Target, a death-on-curing family toxin from an Enterobacteriaceae type II toxin-antitoxin system (possibly a single domain of it): MRHISPEELIALHDANINRYGGLPGMSDPGRAEAIIGRVQASVAYEEITDLFEVSATYLVATARGHIFNDANKRTALNSALLFLRRNGVQV

Starting binder, a 121-residue nanobody: QVQLQESGGGLVQPGGSLRLSCAASGRIPDLNIMSWFRQAPGKEREFVAVAVFEFGVKFYADSVQGRFTVSRDDAKNTVYLQMNSLKPEDTAVYYCAIELFDDYAYGTRYWGQGTQVTVSA

Structure prediction before any mutation:
Amino acid sequence: MRHISPEELIALHDANINRYGGLPGMSDPGRAEAIIGRVQASVAYEEITDLFEVSATYLVATARGHIFNDANKRTALNSALLFLRRNGVQV
Amino acid sequence: QVQLQESGGGLVQPGGSLRLSCAASGRIPDLNIMSWFRQAPGKEREFVAVAVFEFGVKFYADSVQGRFTVSRDDAKNTVYLQMNSLKPEDTAVYYCAIELFDDYAYGTRYWGQGTQVTVSA
Repeated sequence: MRHISPEELIALHDANINRYGGLPGMSDPGRAEAIIGRVQASVAYEEITDLFEVSATYLVATARGHIFNDANKRTALNSALLFLRRNGVQV
Repeated sequence: QVQLQESGGGLVQPGGSLRLSCAASGRIPDLNIMSWFRQAPGKEREFVAVAVFEFGVKFYADSVQGRFTVSRDDAKNTVYLQMNSLKPEDTAVYYCAIELFDDYAYGTRYWGQGTQVTVSA
């Protein structure tokens, strides 16, 4: 299983802001790293093995984590889809 | 803290339909993950479907794609699994699960007790 890095999550968000507009930046420095770490920890501790379940975890954790000043829902969706594509699921 | 109760299982002939319900007790945050699983005798529990209703996102296992549909009632406290074109291989105990996230994005999964679905002539 190939996970998303905090750096990749930030890059997805920056691309969203450039494409669709919005307020750039993070609400709290380092929050991207914390959220990505929590997703991976949750997947490991709950023994989540199905890619769609892991994708849903990325979606909800990113959206709920309030990582960025704006566009958190769009970035959350993009991270969930990137995770699926990285793991061989056509979406 | 949250409790889930499945219902609607039973005996049905091949080609038939059933609708399972998953009722949740207590207050549930709007942003959560609802899943359905099943476990046939002698087999490991397997993924059936997952939904994040607040995003309009739903995914299904290949074996049920096109036959099963997840939905939620307007009050947002009951989730349904509509099962159409049932086959003997769909025979299993069906479980719902919900993952809830705290303010720090830690997820905790809660499981229902299960409801039996039997598909046979």

The site was a mostly helical face of the toxin. A nonpolar stretch that included Phe52, Ala56, Leu59, Val60, Ala61 and Ala63 lay among charged residues such as Arg38, Glu53, Arg64 and Lys73. The nanobody met it with all three CDRs and with framework residues Phe37 and Phe47. Numbering runs sequentially along each chain and follows no antibody scheme. All structures and binding changes here were computed, and none was measured.

The F55W design was predicted to bind less tightly than the baseline, at this point the starting sequence. Binder Phe55, in CDR2, had rested against target Leu59, Ala63 and Lys73, whose long aliphatic stem can make nonpolar contact. Tryptophan kept the aromatic character, but the variant could not be placed reliably, suggesting that its larger ring system fitted poorly.

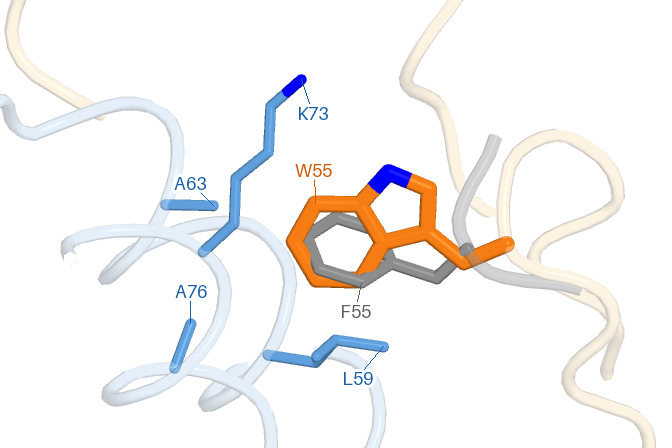
F55W beside target Leu59, Ala63 and Lys73, with the old side chain gray, the new one orange and target residues blue. The close-ups each come from a single predicted structure, whose polar contacts are dashed; the text goes by what most predictions agree on, which may be fewer bonds.

Per the model, S35N/V52F probably lowered affinity sharply. Binder Ser35 in CDR1 had only grazed target Glu53, while Val52 in CDR2 sat against target Ala56, Leu59 and Val60. No dependable complex emerged. A phenyl ring may have crowded the helix where valine had fitted, though the asparagine could also have contributed.

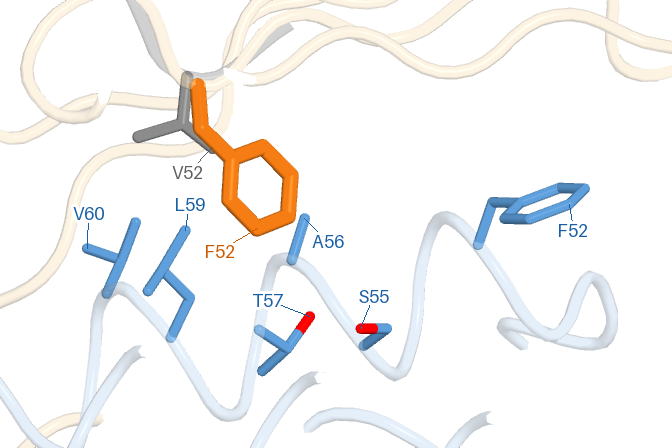
V52F laid onto the baseline pose, near target Ala56, Leu59 and Val60.

The predicted effect of V57A was to weaken binding. Binder Val57 in CDR2 had leaned on target Leu59, and with alanine the binding mode became uncertain. Losing two methyl groups presumably left that leucine less well covered.

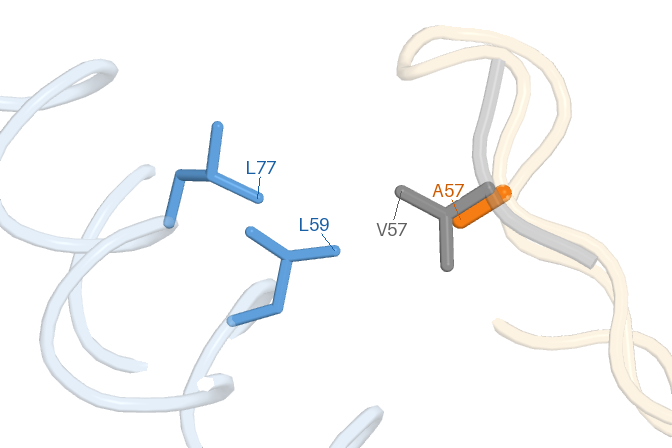
V57A with target Leu59 and Leu77.

In the prediction, D102E looked neither better nor worse than the baseline. Binder Asp102 in CDR3 had hydrogen-bonded through its backbone to target Arg64, which the longer glutamate merely brushed. Binder Asp103 also lost its salt bridge to that arginine. Meanwhile binder Phe101 gained contact with target Arg64, and binder Tyr106 with target Ala41 and Tyr45, possibly offsetting the losses. The substitution was not kept.

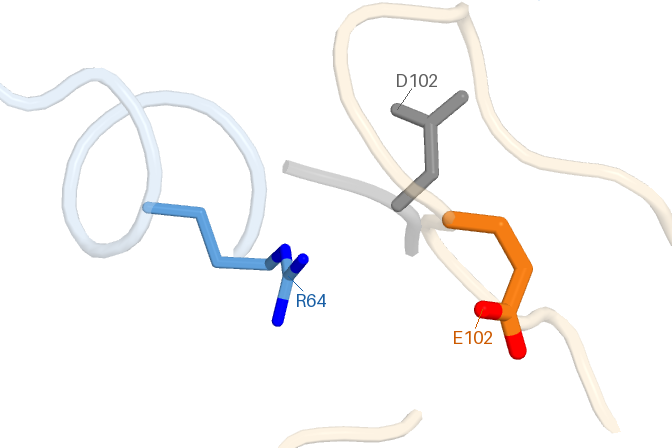
D102E with target Arg64.

Once D103P was introduced, the modelled interaction persisted at about the same strength. Proline gave up the aspartate's salt bridge, lying against target Arg64 instead and making a backbone hydrogen bond to target Arg38. Binder Asp102 and Tyr104 lost their backbone bonds to target Arg64 and Arg38, respectively, and binder Phe101 traded target Val60 for Val39. The salt bridge again seemed dispensable, and the baseline stood.

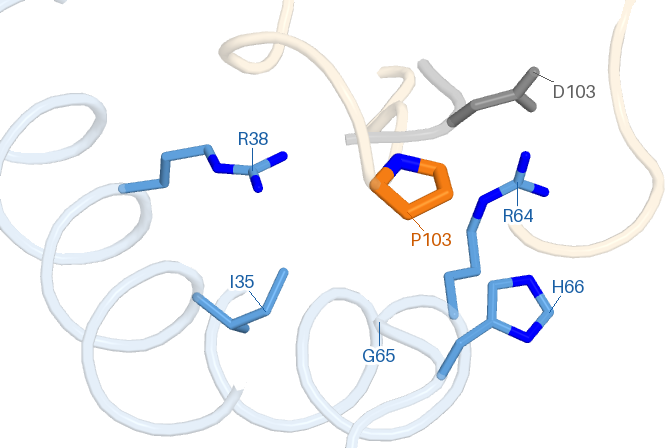
D103P with target Ile35, Arg38 and Arg64.

For F55N/Y106D, computed affinity fell far below the baseline. Two binder rings became small polar groups: Phe55, over target Leu59 and Ala63, and Tyr106 in CDR3, against target Arg38. Aspartate might in principle pair with that arginine, but no convincing pose was found. Lost ring packing was a likely cause, with neither position singled out.

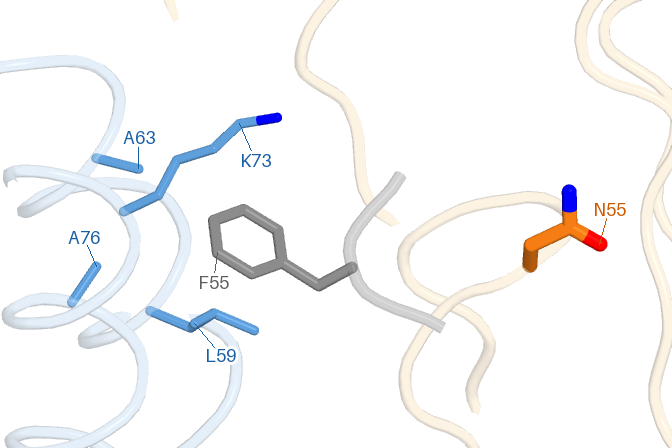
F55N laid onto the baseline pose, near target Leu59, Ala63 and Lys73.

The A105L/Y106F design was expected to bind less tightly than the baseline. In CDR3, binder Ala105 had touched target Ala61, and its neighbor Tyr106 target Arg38. The pair added nonpolar bulk and removed a hydroxyl. The resulting placement was too uncertain for contacts to explain the decline.

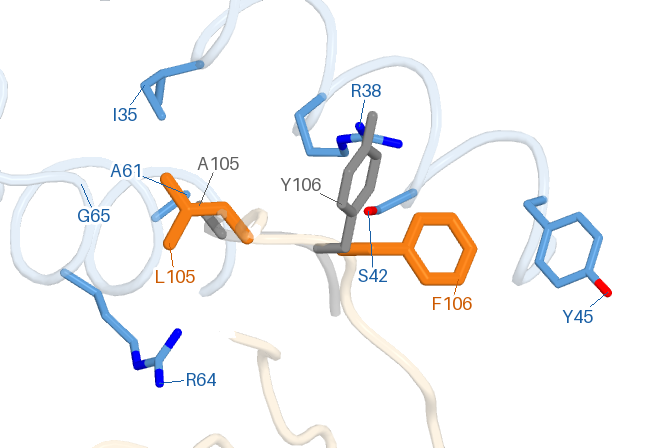
A105L/Y106F with target Arg38, Ser42, Ala61 and Arg64.

According to the model, V50M/F55A probably cut affinity by a large margin. Binder Val50 in CDR2 had met target Phe52, and methionine put a longer, more flexible chain there. Alanine at binder position 55 removed the ring covering target Leu59 and Ala63. The model settled on no clear complex, plausibly because that patch was left bare, although the methionine's share was unknown.

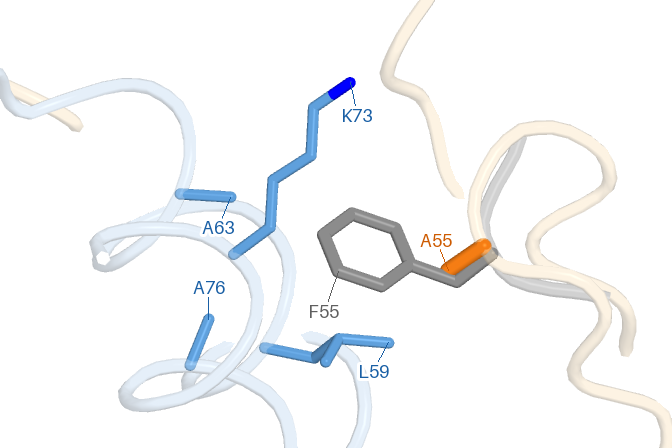
F55A with target Leu59, Ala63 and Lys73.

F55D/R109S was predicted to weaken binding greatly. Binder Arg109 in CDR3 had lain along target Ile48 and formed a salt bridge with target Glu53, roles that serine is too short and uncharged to fill. Aspartate at binder position 55 brought a charge to a largely nonpolar patch, and nearby target Lys73 apparently offered no rescue. Either change could account for the lack of a trustworthy pose.

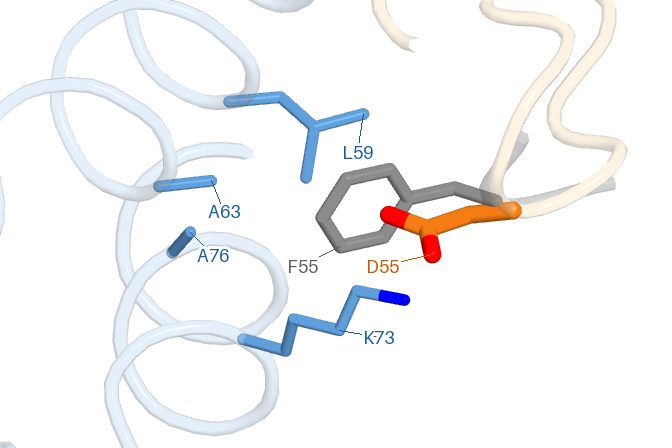
F55D laid onto the baseline pose, near target Leu59, Ala63 and Lys73.

L31I looked about level with the baseline in predicted binding. Isoleucine at this CDR1 position touched target Val60 and Arg64, just as leucine had. Binder Val52 lost contact with target Ala56, and binder Asp102 its backbone bond to target Arg64, at no evident cost. Side-chain branching seemed to matter little here, and leucine stayed.

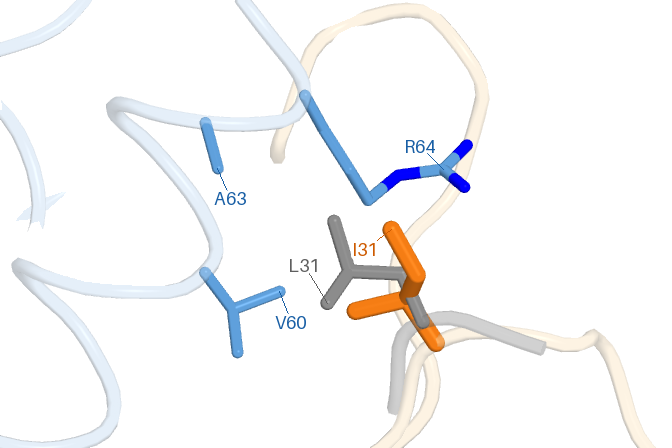
L31I with target Val60, Ala63 and Arg64.

With L31G in place, the modelled interaction strengthened, and this design became the baseline. Glycine hardly reached target Val60 and Arg64, where the leucine had rested. Target Arg64 also lost its hydrogen bonds to the backbone of binder Phe101 and Asp102 and its salt bridge to binder Asp103. These losses did not explain the gain. Removing bulk or freeing the backbone may have let CDR1 settle more comfortably.

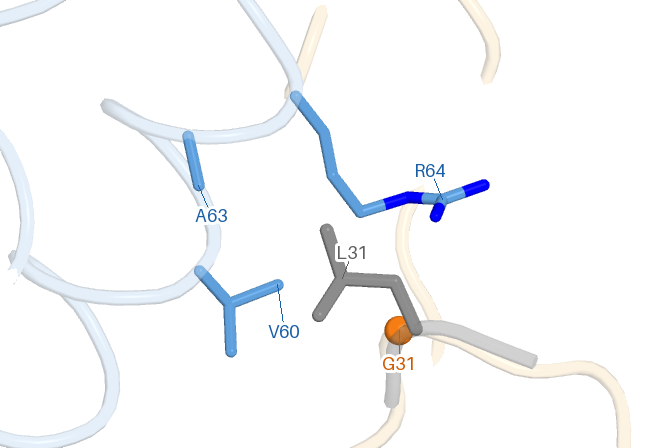
L31G with target Val60, Ala63 and Arg64.

For D30F/V57A, built on L31G, predicted affinity dropped steeply. Binder Asp30 in CDR1 had been only marginally in contact with target Arg64, while binder Val57 covered target Leu59. The variant had no well-defined pose. V57A had already been unfavorable alone, so it probably contributed, and exchanging an acid for a bulky ring near the arginine may have added to the cost.

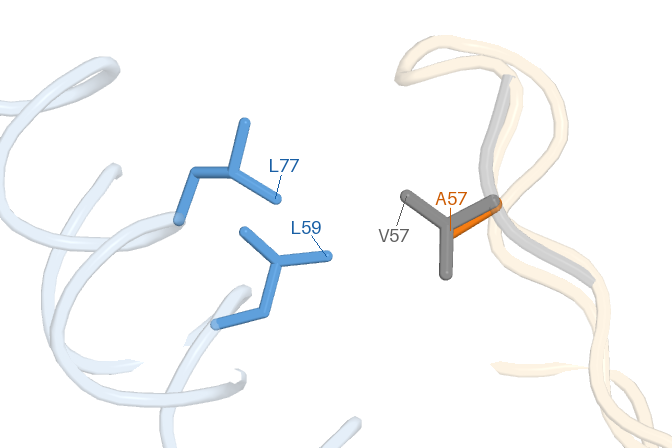
V57A laid onto the baseline pose, near target Leu59 and Leu77.

The I33V/Y106F design was predicted to bind more tightly than the baseline, and both substitutions were carried forward. In CDR1, the smaller Val33 kept isoleucine's contacts with target Ala56 and Val60. Binder residue 106, now without its hydroxyl, moved from target Arg38 to Ala41 and Ser42. Binder Glu99 gained packing and a hydrogen bond with target Thr57, and binder Phe101 gained contact with target Ala61. This suggested closer seating of CDR3, though neither substitution could be credited alone.

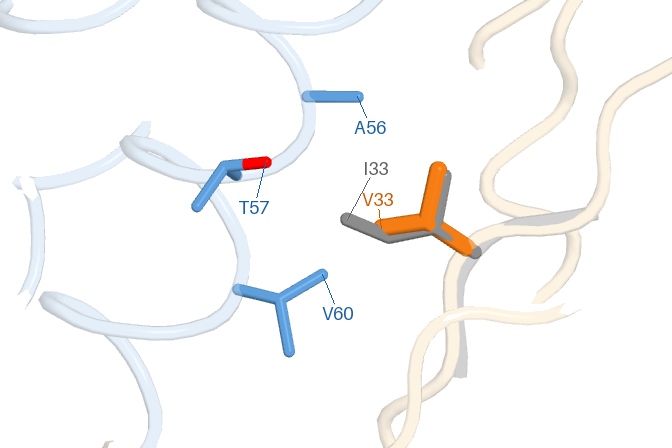
I33V with target Ala56, Thr57 and Val60.

By the model's estimate, S35R/E99V lowered affinity severely. Valine could not make the side-chain hydrogen bond that binder Glu99 had formed with target Thr57. Arginine at binder position 35 offered a positive charge near target Glu53, but needed far more room than serine. No credible pose resulted, perhaps through crowding, loss of the bond, or both.

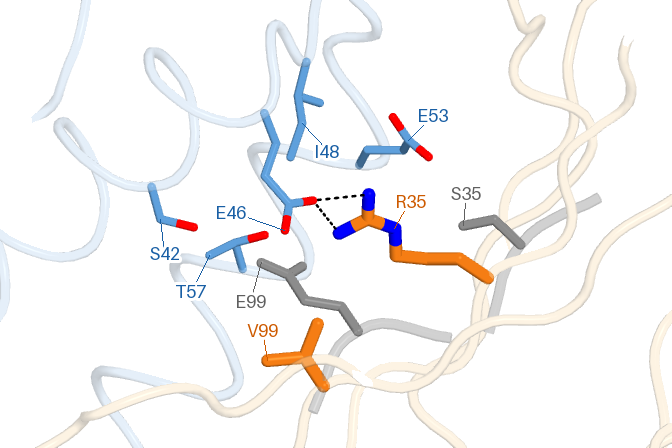
S35R/E99V with target Ile48, Glu53 and Thr57.

The computed effect of E99Q/L100V was to strengthen binding, and it became the baseline. Binder Gln99 retained the hydrogen bond and packing with target Thr57 and added contact with target Ile48. A neutral amide may suit a spot near acidic target Glu53 better than a carboxylate does. Binder position 100 had no persistent target contact as leucine or valine, but an indirect effect on the shape of CDR3 could not be excluded.

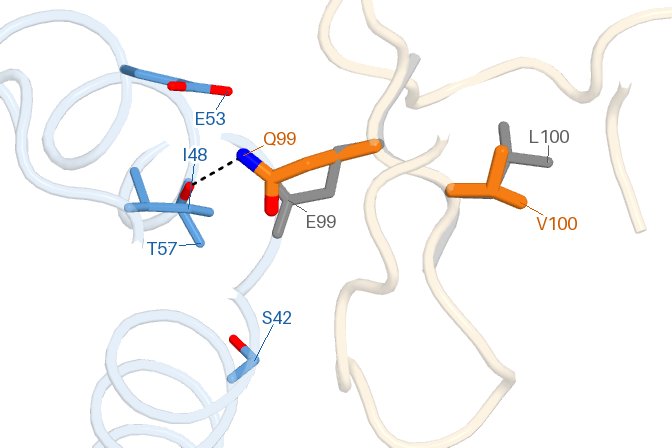
E99Q/L100V with target Ile48, Glu53 and Thr57.

A105L/G107A looked like a better binder than the baseline in the prediction, and both substitutions were kept. Binder Ala105 had touched target Ile35 and Ala61, whereas leucine spanned Ala61 and Arg64. Binder Gly107 had only skimmed target Ser42 and Glu46, but alanine made a backbone hydrogen bond to Ser42, perhaps by steadying the loop. Binder Gln99 gained a bond to the backbone of target Glu53, binder Phe59 reached target Leu81, and binder Phe106 returned from target Ala41 to Arg38. Binder Val33 and Val52 lost contact with target Val60 and Ala56, respectively. Leu105 and Phe106 had fared poorly together in the starting sequence, so their value apparently depended on the surrounding substitutions.

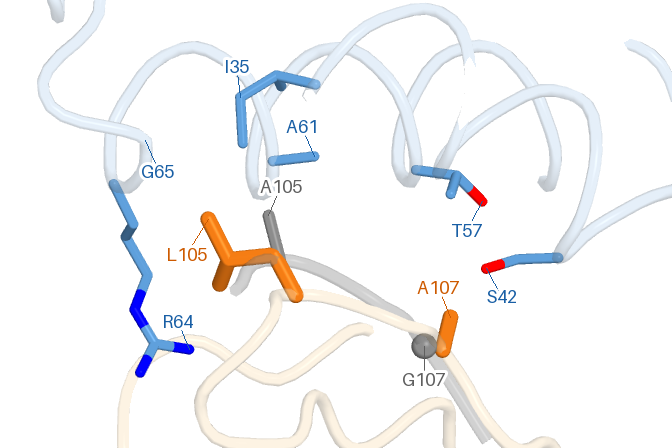
A105L/G107A with target Ile35, Ser42, Ala61 and Arg64.

The best design overall was L31G/I33V/E99Q/L100V/A105L/Y106F/G107A, predicted to bind far better than the start, with a confidently modelled interface in which the Gly31 backbone hydrogen-bonded to target Arg64. Its sequence was: QVQLQESGGGLVQPGGSLRLSCAASGRIPDGNVMSWFRQAPGKEREFVAVAVFEFGVKFYADSVQGRFTVSRDDAKNTVYLQMNSLKPEDTAVYYCAIQVFDDYLFATRYWGQGTQVTVSA

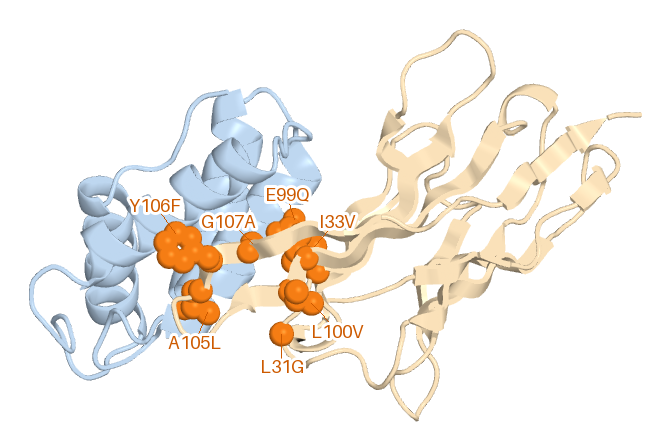
The whole final complex, with the target pale blue, the binder pale orange and side chains that differ from the start as orange spheres.

The predictions favored a binder that covered the target's nonpolar stretch with closely sized side chains. In CDR2, that meant Phe55 over target Leu59, Val60, Ala63 and Lys73, valines at 52 and 57 against target Leu59, and Phe59 against target Phe52, Leu81 and Leu84. Framework Phe37 and Phe47, never varied, extended the cover around target Asp50. In CDR1, the preferred residues were small, with glycine at 31 and, as part of a pair, valine at 33.

In CDR3, the predictions favored a neutral hydrogen-bonding side chain at 99 for target Thr57, Phe101 over target Thr57 and Val60, and Arg109 against target Ile48 and Glu53. Leu105, Phe106 and Ala107 together served target Ala61, Arg64, Arg38 and Ser42, while a salt bridge to target Arg64 appeared optional. The clearest things to avoid were enlarging binder Phe55 to tryptophan and trimming Val57 to alanine. Small or polar residues at 55, a ring at 52, larger residues at 35, valine at 99 and loss of Arg109 were also disfavored, though each was seen only alongside another substitution.